# Shaping a minibinder against a bacterial transposase

A phenylalanine on a target helix offered a flat, oily ring for a binder to lean against. It belonged to a bacterial IS116/IS110/IS902 transposase C-terminal domain-containing protein, and lay near a strip of leucine, methionine and tyrosine bordered by serines and positive charges.

Target sequence: MESPIWKEREELLTSVPGAGKKTAQALIAELPELGEANREEIAKLVGLAPLNRDSGTYRGKRTTWGGRTAVRSSLYMAALSATRFNDKISAFYHRLMDRGKAQKVALVAAMRKLLVMLNTMVKNGTKWNPDLHTSSS

Starting minibinder, 68 residues: MSEEEFKKEFKELFEEAVREAGVTNKKVIRKAYDLSYSNAYSIDEFEKKRDEIREIFIEFLEYLYEQQ

The two are predicted to dock like this:
Amino acid sequence: MESPIWKEREELLTSVPGAGKKTAQALIAELPELGEANREEIAKLVGLAPLNRDSGTYRGKRTTWGGRTAVRSSLYMAALSATRFNDKISAFYHRLMDRGKAQKVALVAAMRKLLVMLNTMVKNGTKWNPDLHTSSS
Amino acid sequence: MSEEEFKKEFKELFEEAVREAGVTNKKVIRKAYDLSYSNAYSIDEFEKKRDEIREIFIEFLEYLYEQQ
Repeated sequence: MESPIWKEREELLTSVPGAGKKTAQALIAELPELGEANREEIAKLVGLAPLNRDSGTYRGKRTTWGGRTAVRSSLYMAALSATRFNDKISAFYHRLMDRGKAQKVALVAAMRKLLVMLNTMVKNGTKWNPDLHTSSS
Repeated sequence: MSEEEFKKEFKELFEEAVREAGVTNKKVIRKAYDLSYSNAYSIDEFEKKRDEIREIFIEFLEYLYEQQ
């Protein structure tokens, strides 16, 4: 069943440098909570919430974070592109790496930041605006 | 460059990345290709940043392989 809301969401999501049509379609189809959940809830649903696991415990070489793997894969690709082509995400990513964070750690943080930005855009119905940092008026 | 030429060169670059990453799982390869191709690369960006995009493909392939 088509609706104007689905078209509008696709246009909002693809307005973000780094997020392509397939990424937008995956988010719309597999993360209907986008724009509905708060920032902590949306990150947890995707498996990108900050981890507070005990150090030194070894429970397998690779850990699934929970959440929706297809959404996380789409966000991972979007974040990889955004670190090159999205000024806000790139600046955030490089700032973390300049502070000594491992590349994968910085990338996961970039994924979370992108997800939270997309969540806010859908909630507010606003397209990507590189001037969001400007608050004078 | 035409859209046909871009599509061909994009696919060739992606296939180079598959070989370099050493990934053979067809589901992983197809998913990585579909998501990479739909990304917001312009033809101009692709031509200017070919090496960086290849590195992105390699890293994405490795990520998806780990997610199996």

At the start, the binder's third helix laid I56, F60 and Y63 along the target's Y76, M77 and L80, while binder E45 and K49 met that phenylalanine, F85. The binder's second helix rested against target K22, S73 and S74. All structures and binding outcomes here were computed, and none was measured.

## The third helix and the hydrophobic strip

The first mutant, E59D/F60Y, was predicted to bind worse than the start. Binder E59 had hydrogen-bonded to target Y76 and Q103, while F60 nestled among target S73, Y76, M77 and L80. With the acid shortened and a hydroxyl added to the ring, the binder could not be placed reliably, leaving the cause unclear.

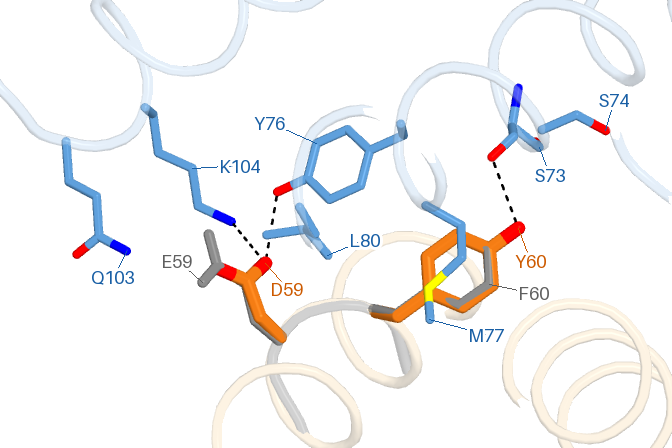
E59D/F60Y near target Y76, M77, L80 and Q103, with old side chains gray, new ones orange and target residues blue. Throughout, dashed lines are the polar contacts of just the one model drawn; the discussion ignores those that don't recur across predictions.

K31E/E45L came out far ahead in the prediction and became the running best. On the third helix, leucine kept position 45's contact with target F85, and binder E52 and I56 now reached the ring too. Position 31, on the second helix, only grazed the target before and after. An oilier setting may suit F85, though the charge reversal could also have contributed.

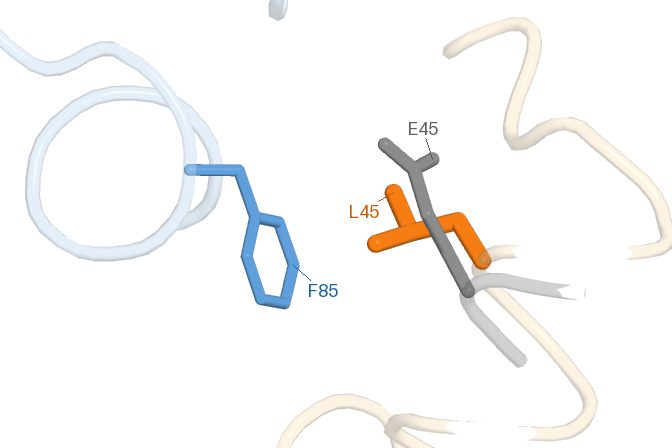
E45L beside target F85.

E59L left predicted binding about the same and was not kept. In the running best, binder E59 touched target L80 and formed a salt bridge with R84. Leucine retained only the L80 contact, suggesting that the charge pair added little, or that a greasier side chain made up for it.

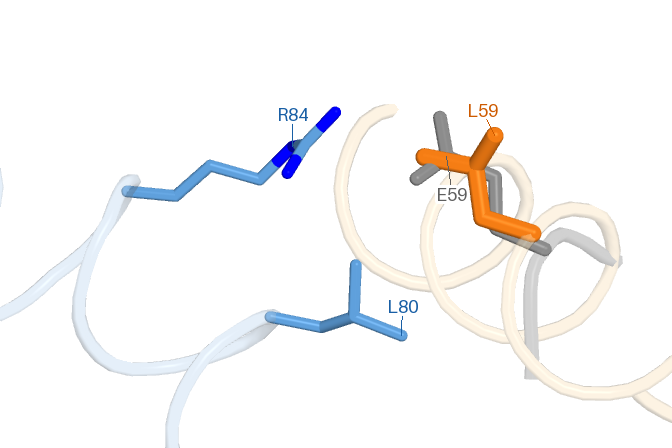
E59L with target L80 and R84.

With I56G/F60L, the modelled interface deteriorated sharply. The two original side chains had together spanned the target from S73 to F85, and the mutant found no dependable placement. Glycine removes a side chain and loosens helices, while leucine covers less surface than phenylalanine, so either could have undermined the fit.

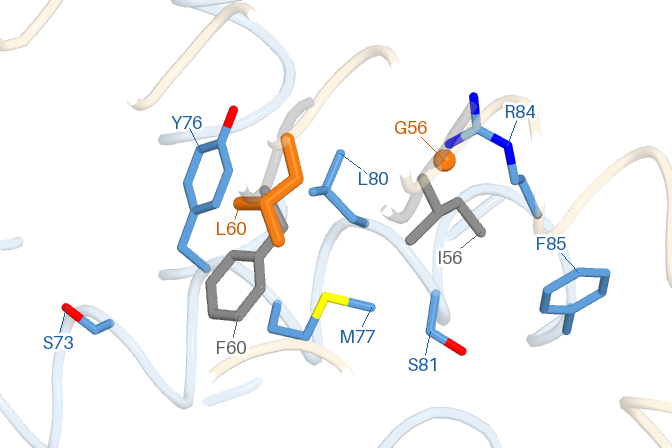
I56G/F60L facing target Y76, M77, L80, R84 and F85.

## Across the two contact helices

L35D/E66Q was predicted to impair binding. On the binder's second helix, L35 had leaned on target S73, whereas aspartate merely brushed S74 and M77. On the third, neutral glutamine gave up E66's salt bridge to target K104. Either loss might explain the result.

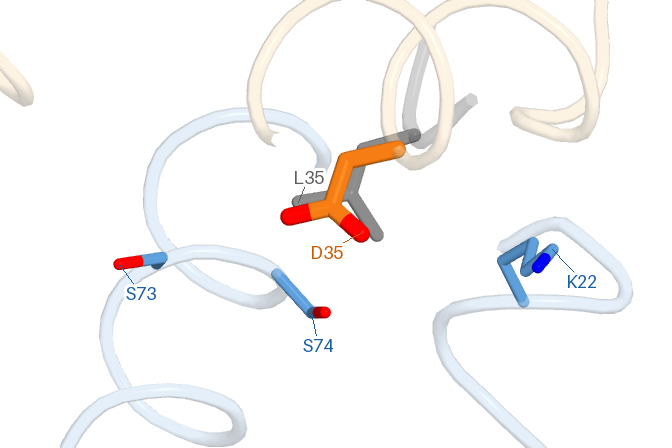
L35D near target K22, S73 and S74.

The modelled interaction became much weaker with S36F/I53L. The new second-helix phenylalanine pressed against target M77, which serine had hardly reached, and position 53 still met target F85. Binder L35 shifted from target S73 to M77, while binder I56 lost M77 and E52 lost F85. The added bulk may have displaced its neighbors, although neither mutation was tested alone.

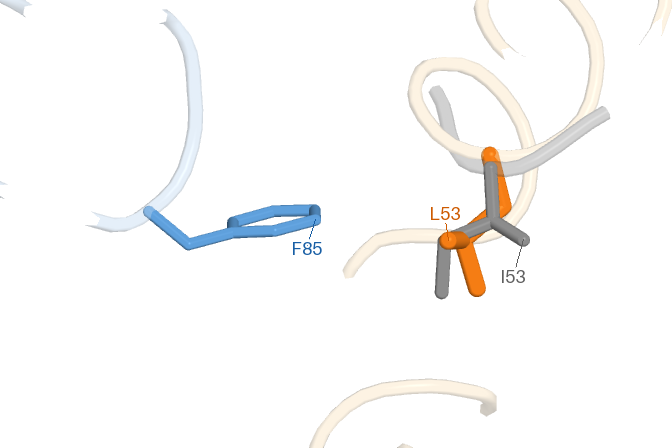
I53L next to target F85.

Y63R/L64Y, near the end of the third helix, fell far behind in the prediction. Binder Y63 had rested against target S73 and Y76, with L64 just skimming S73. No convincing bound arrangement emerged for the mutant. Arginine may be unwelcome near the target's positive R72 and K104, or the larger residue at 64 may have fitted poorly.

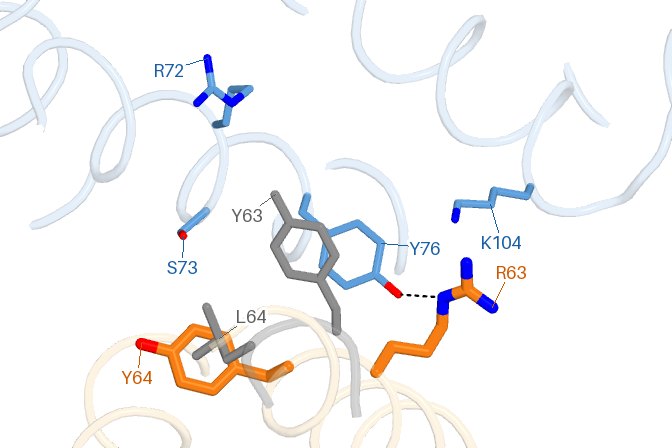
Y63R/L64Y with target R72, S73, Y76 and K104.

I56M/F60W was predicted to bind far worse. Both original residues had contacted target M77 and L80 at the center of the strip, and the mutant's position on the target was uncertain. A flexible methionine and a bulky tryptophan are still hydrophobic, which suggests that shape mattered here as well as oiliness.

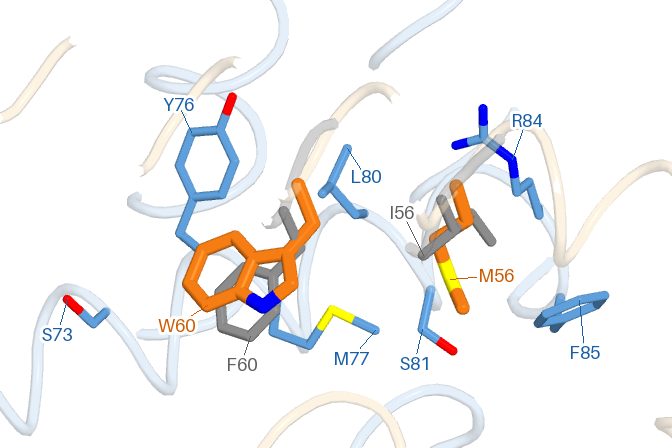
I56M/F60W along target Y76, M77, L80 and F85.

## Around the target's glycine loop and S81

N39Q was predicted to improve binding and joined the running best. This second-helix asparagine had touched target G18 and M77. Glutamine kept those contacts and added hydrogen bonds to the backbone of target G18 and to S81. Its extra methylene probably brought the amide within reach of both partners.

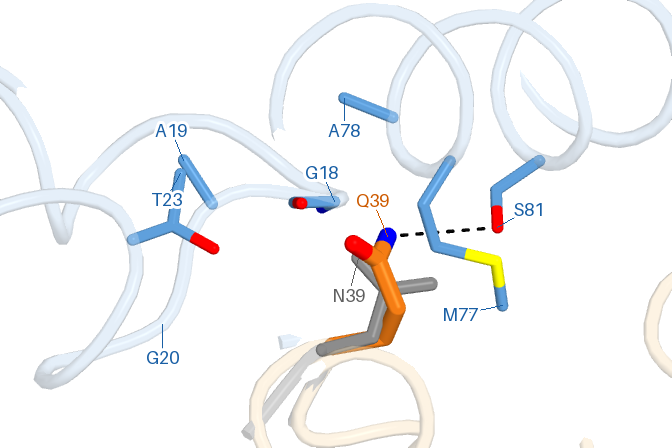
N39Q among target G18, G20, M77 and S81.

E31L/F57K made the modelled interaction much weaker, with no trustworthy placement of the binder. E31 had made only glancing contact with target S73, but F57, on the third helix, had sat against target M77. Lysine would plausibly be costly in that nonpolar setting, though losing the acid at 31 may also have mattered.

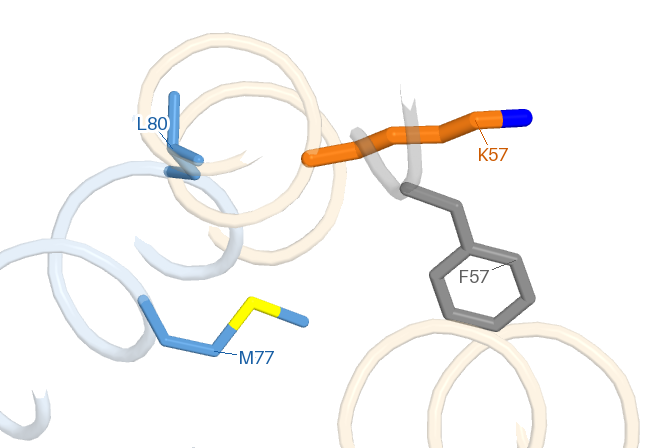
F57K, laid onto the earlier design's pose, near target M77 and L80.

For Q39L/K49E, the prediction was a large loss of binding. Leucine still touched target G18, M77 and S81 but could not form glutamine's hydrogen bonds, and position 49 let go of target F85. Y41, in the binder's loop, lost both S81 and F85. New contacts, from binder S38 to the target K21 backbone and from binder I43 and K48 to F85, apparently did not compensate.

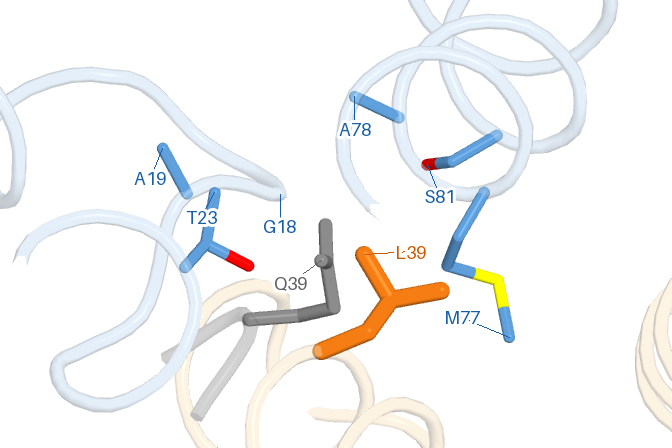
Q39L with target G18, M77 and S81.

I53W came out behind in the prediction. The larger third-helix residue kept target F85 and reached S81. Binder Q39 gained a hydrogen bond to the target G20 backbone, while binder I43 met F85 and I56 met S81. However, binder Y41 lost its hydrogen bond to S81 and its packing against S81 and F85, so tryptophan may have crowded out a more useful neighbor.

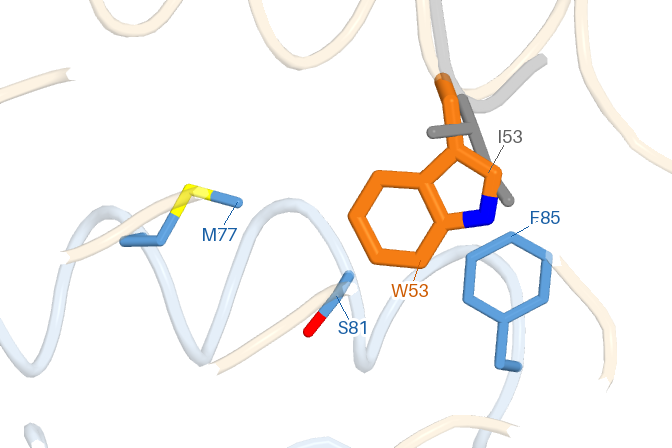
I53W beside target M77, S81 and F85.

## The strip and its charged border

The modelled interface deteriorated greatly with S42A/E59D. Loop position 42 had no lasting target contact as either residue. The shorter acid at 59 stayed against target L80 but exchanged the R84 salt bridge for a hydrogen bond to Y76, and binder Y41 lost its packing against target S81. Since E59L had shed the same bridge harmlessly, the cause may instead be aspartate's poor fit in helices or an altered loop.

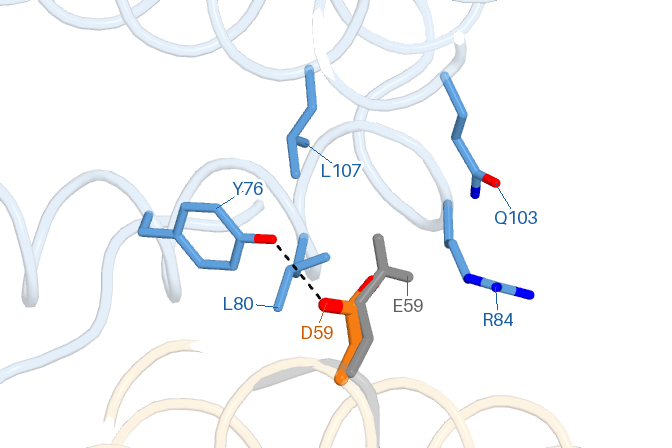
E59D near target Y76, L80 and R84.

S36A/F60Y strengthened the modelled interaction, and both mutations were carried forward. Alanine, like serine, only skimmed target M77. Tyrosine held on to target Y76, M77 and L80 but not S73, while binder L35 gained contact with M77 and I56 lost it. These shifts do not clearly explain the gain. F60Y had fallen behind when paired with E59D, so the accompanying mutation may have made the difference.

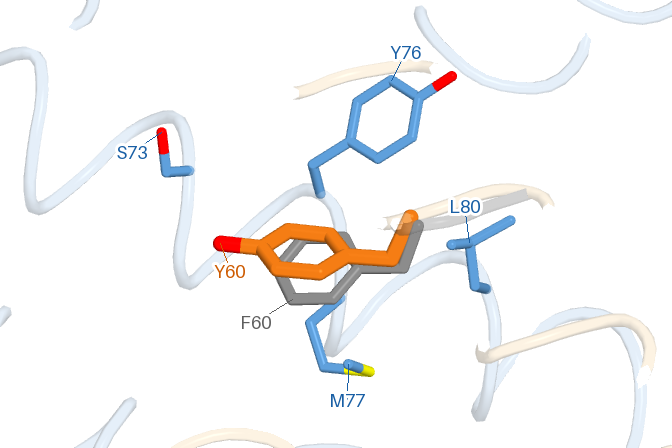
F60Y facing target S73, Y76, M77 and L80.

Y63N was predicted to impair binding severely. Asparagine still touched target Y76 and formed hydrogen bonds with it and K104, but the contact with target S73 disappeared, and binder L35 came away from target K22. The new polar bonds seemed a poor substitute for tyrosine's broad ring.

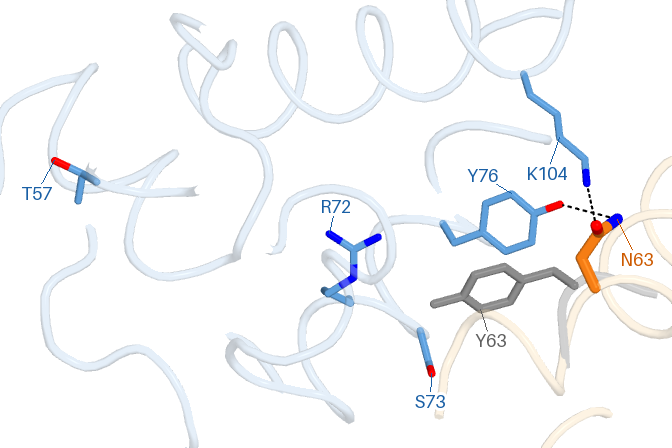
Y63N with target S73, Y76 and K104.

A36F/E52H landed far behind the running best in the prediction. Phenylalanine made fuller contact with target M77, and the third-helix histidine touched target R84 as well as F85. Meanwhile, binder L35 lost target S74, and Y41 no longer lay snugly against target S81. Crowding at 36 was again a possible cause, as was removing an acid near the target's arginine.

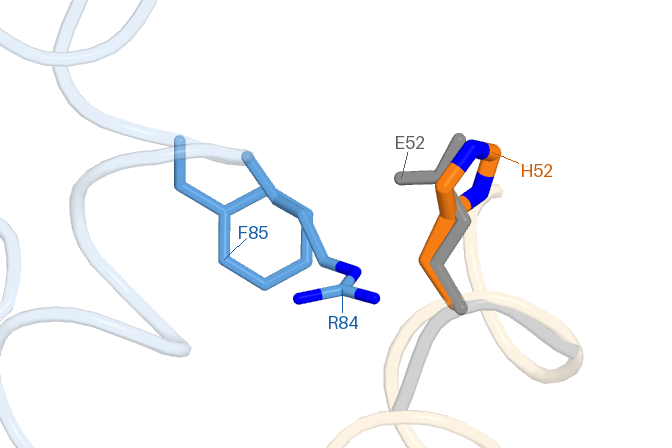
E52H beside target R84 and F85.

## What this target wants from a binder

The best design combined K31E/S36A/N39Q/E45L/F60Y. It had a confidently modelled interface and was predicted to bind far better than the start.

Final sequence: MSEEEFKKEFKELFEEAVREAGVTNKKVIREAYDLAYSQAYSIDLFEKKRDEIREIFIEYLEYLYEQQ

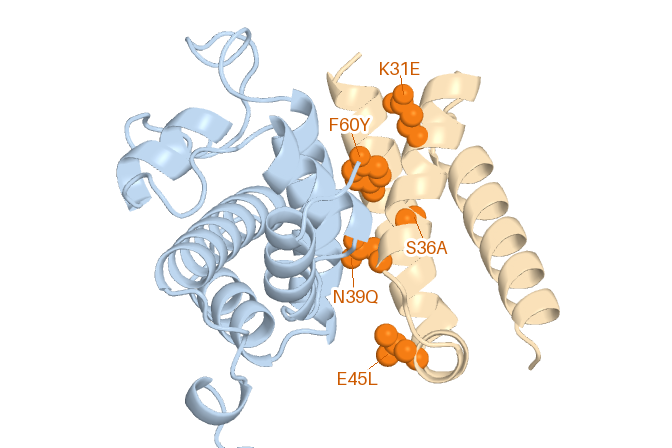
The whole final complex, with the target pale blue, the binder pale orange and side chains that differ from the start as orange spheres.

The predictions favored a closely fitted hydrophobic face over the target's Y76, M77 and L80, with isoleucine at binder position 56, phenylalanine or tyrosine at 60, and tyrosine at 63. Around target F85, they favored a cluster of binder Y41, L45, K49, E52, I53 and I56, although L45 was only introduced together with E31.

Among polar residues, they favored glutamine at binder position 39, long enough to hydrogen-bond to target G18 and S81, with binder Y41 also holding S81. At the border, binder E55 and E59 paired with target R84, and binder E66 with target K104, though leucine served about as well at 59.

The single mutations argued against trading the binder's ring at 63 for a small amide, or putting tryptophan at 53. The paired ones cautioned, less directly, against bulk at 36, aspartate at 35 or 59, lysine at 57, and reshaping 56 and 60 together. Extra contacts tended not to improve predicted binding when they came at the expense of Y41 or Y63.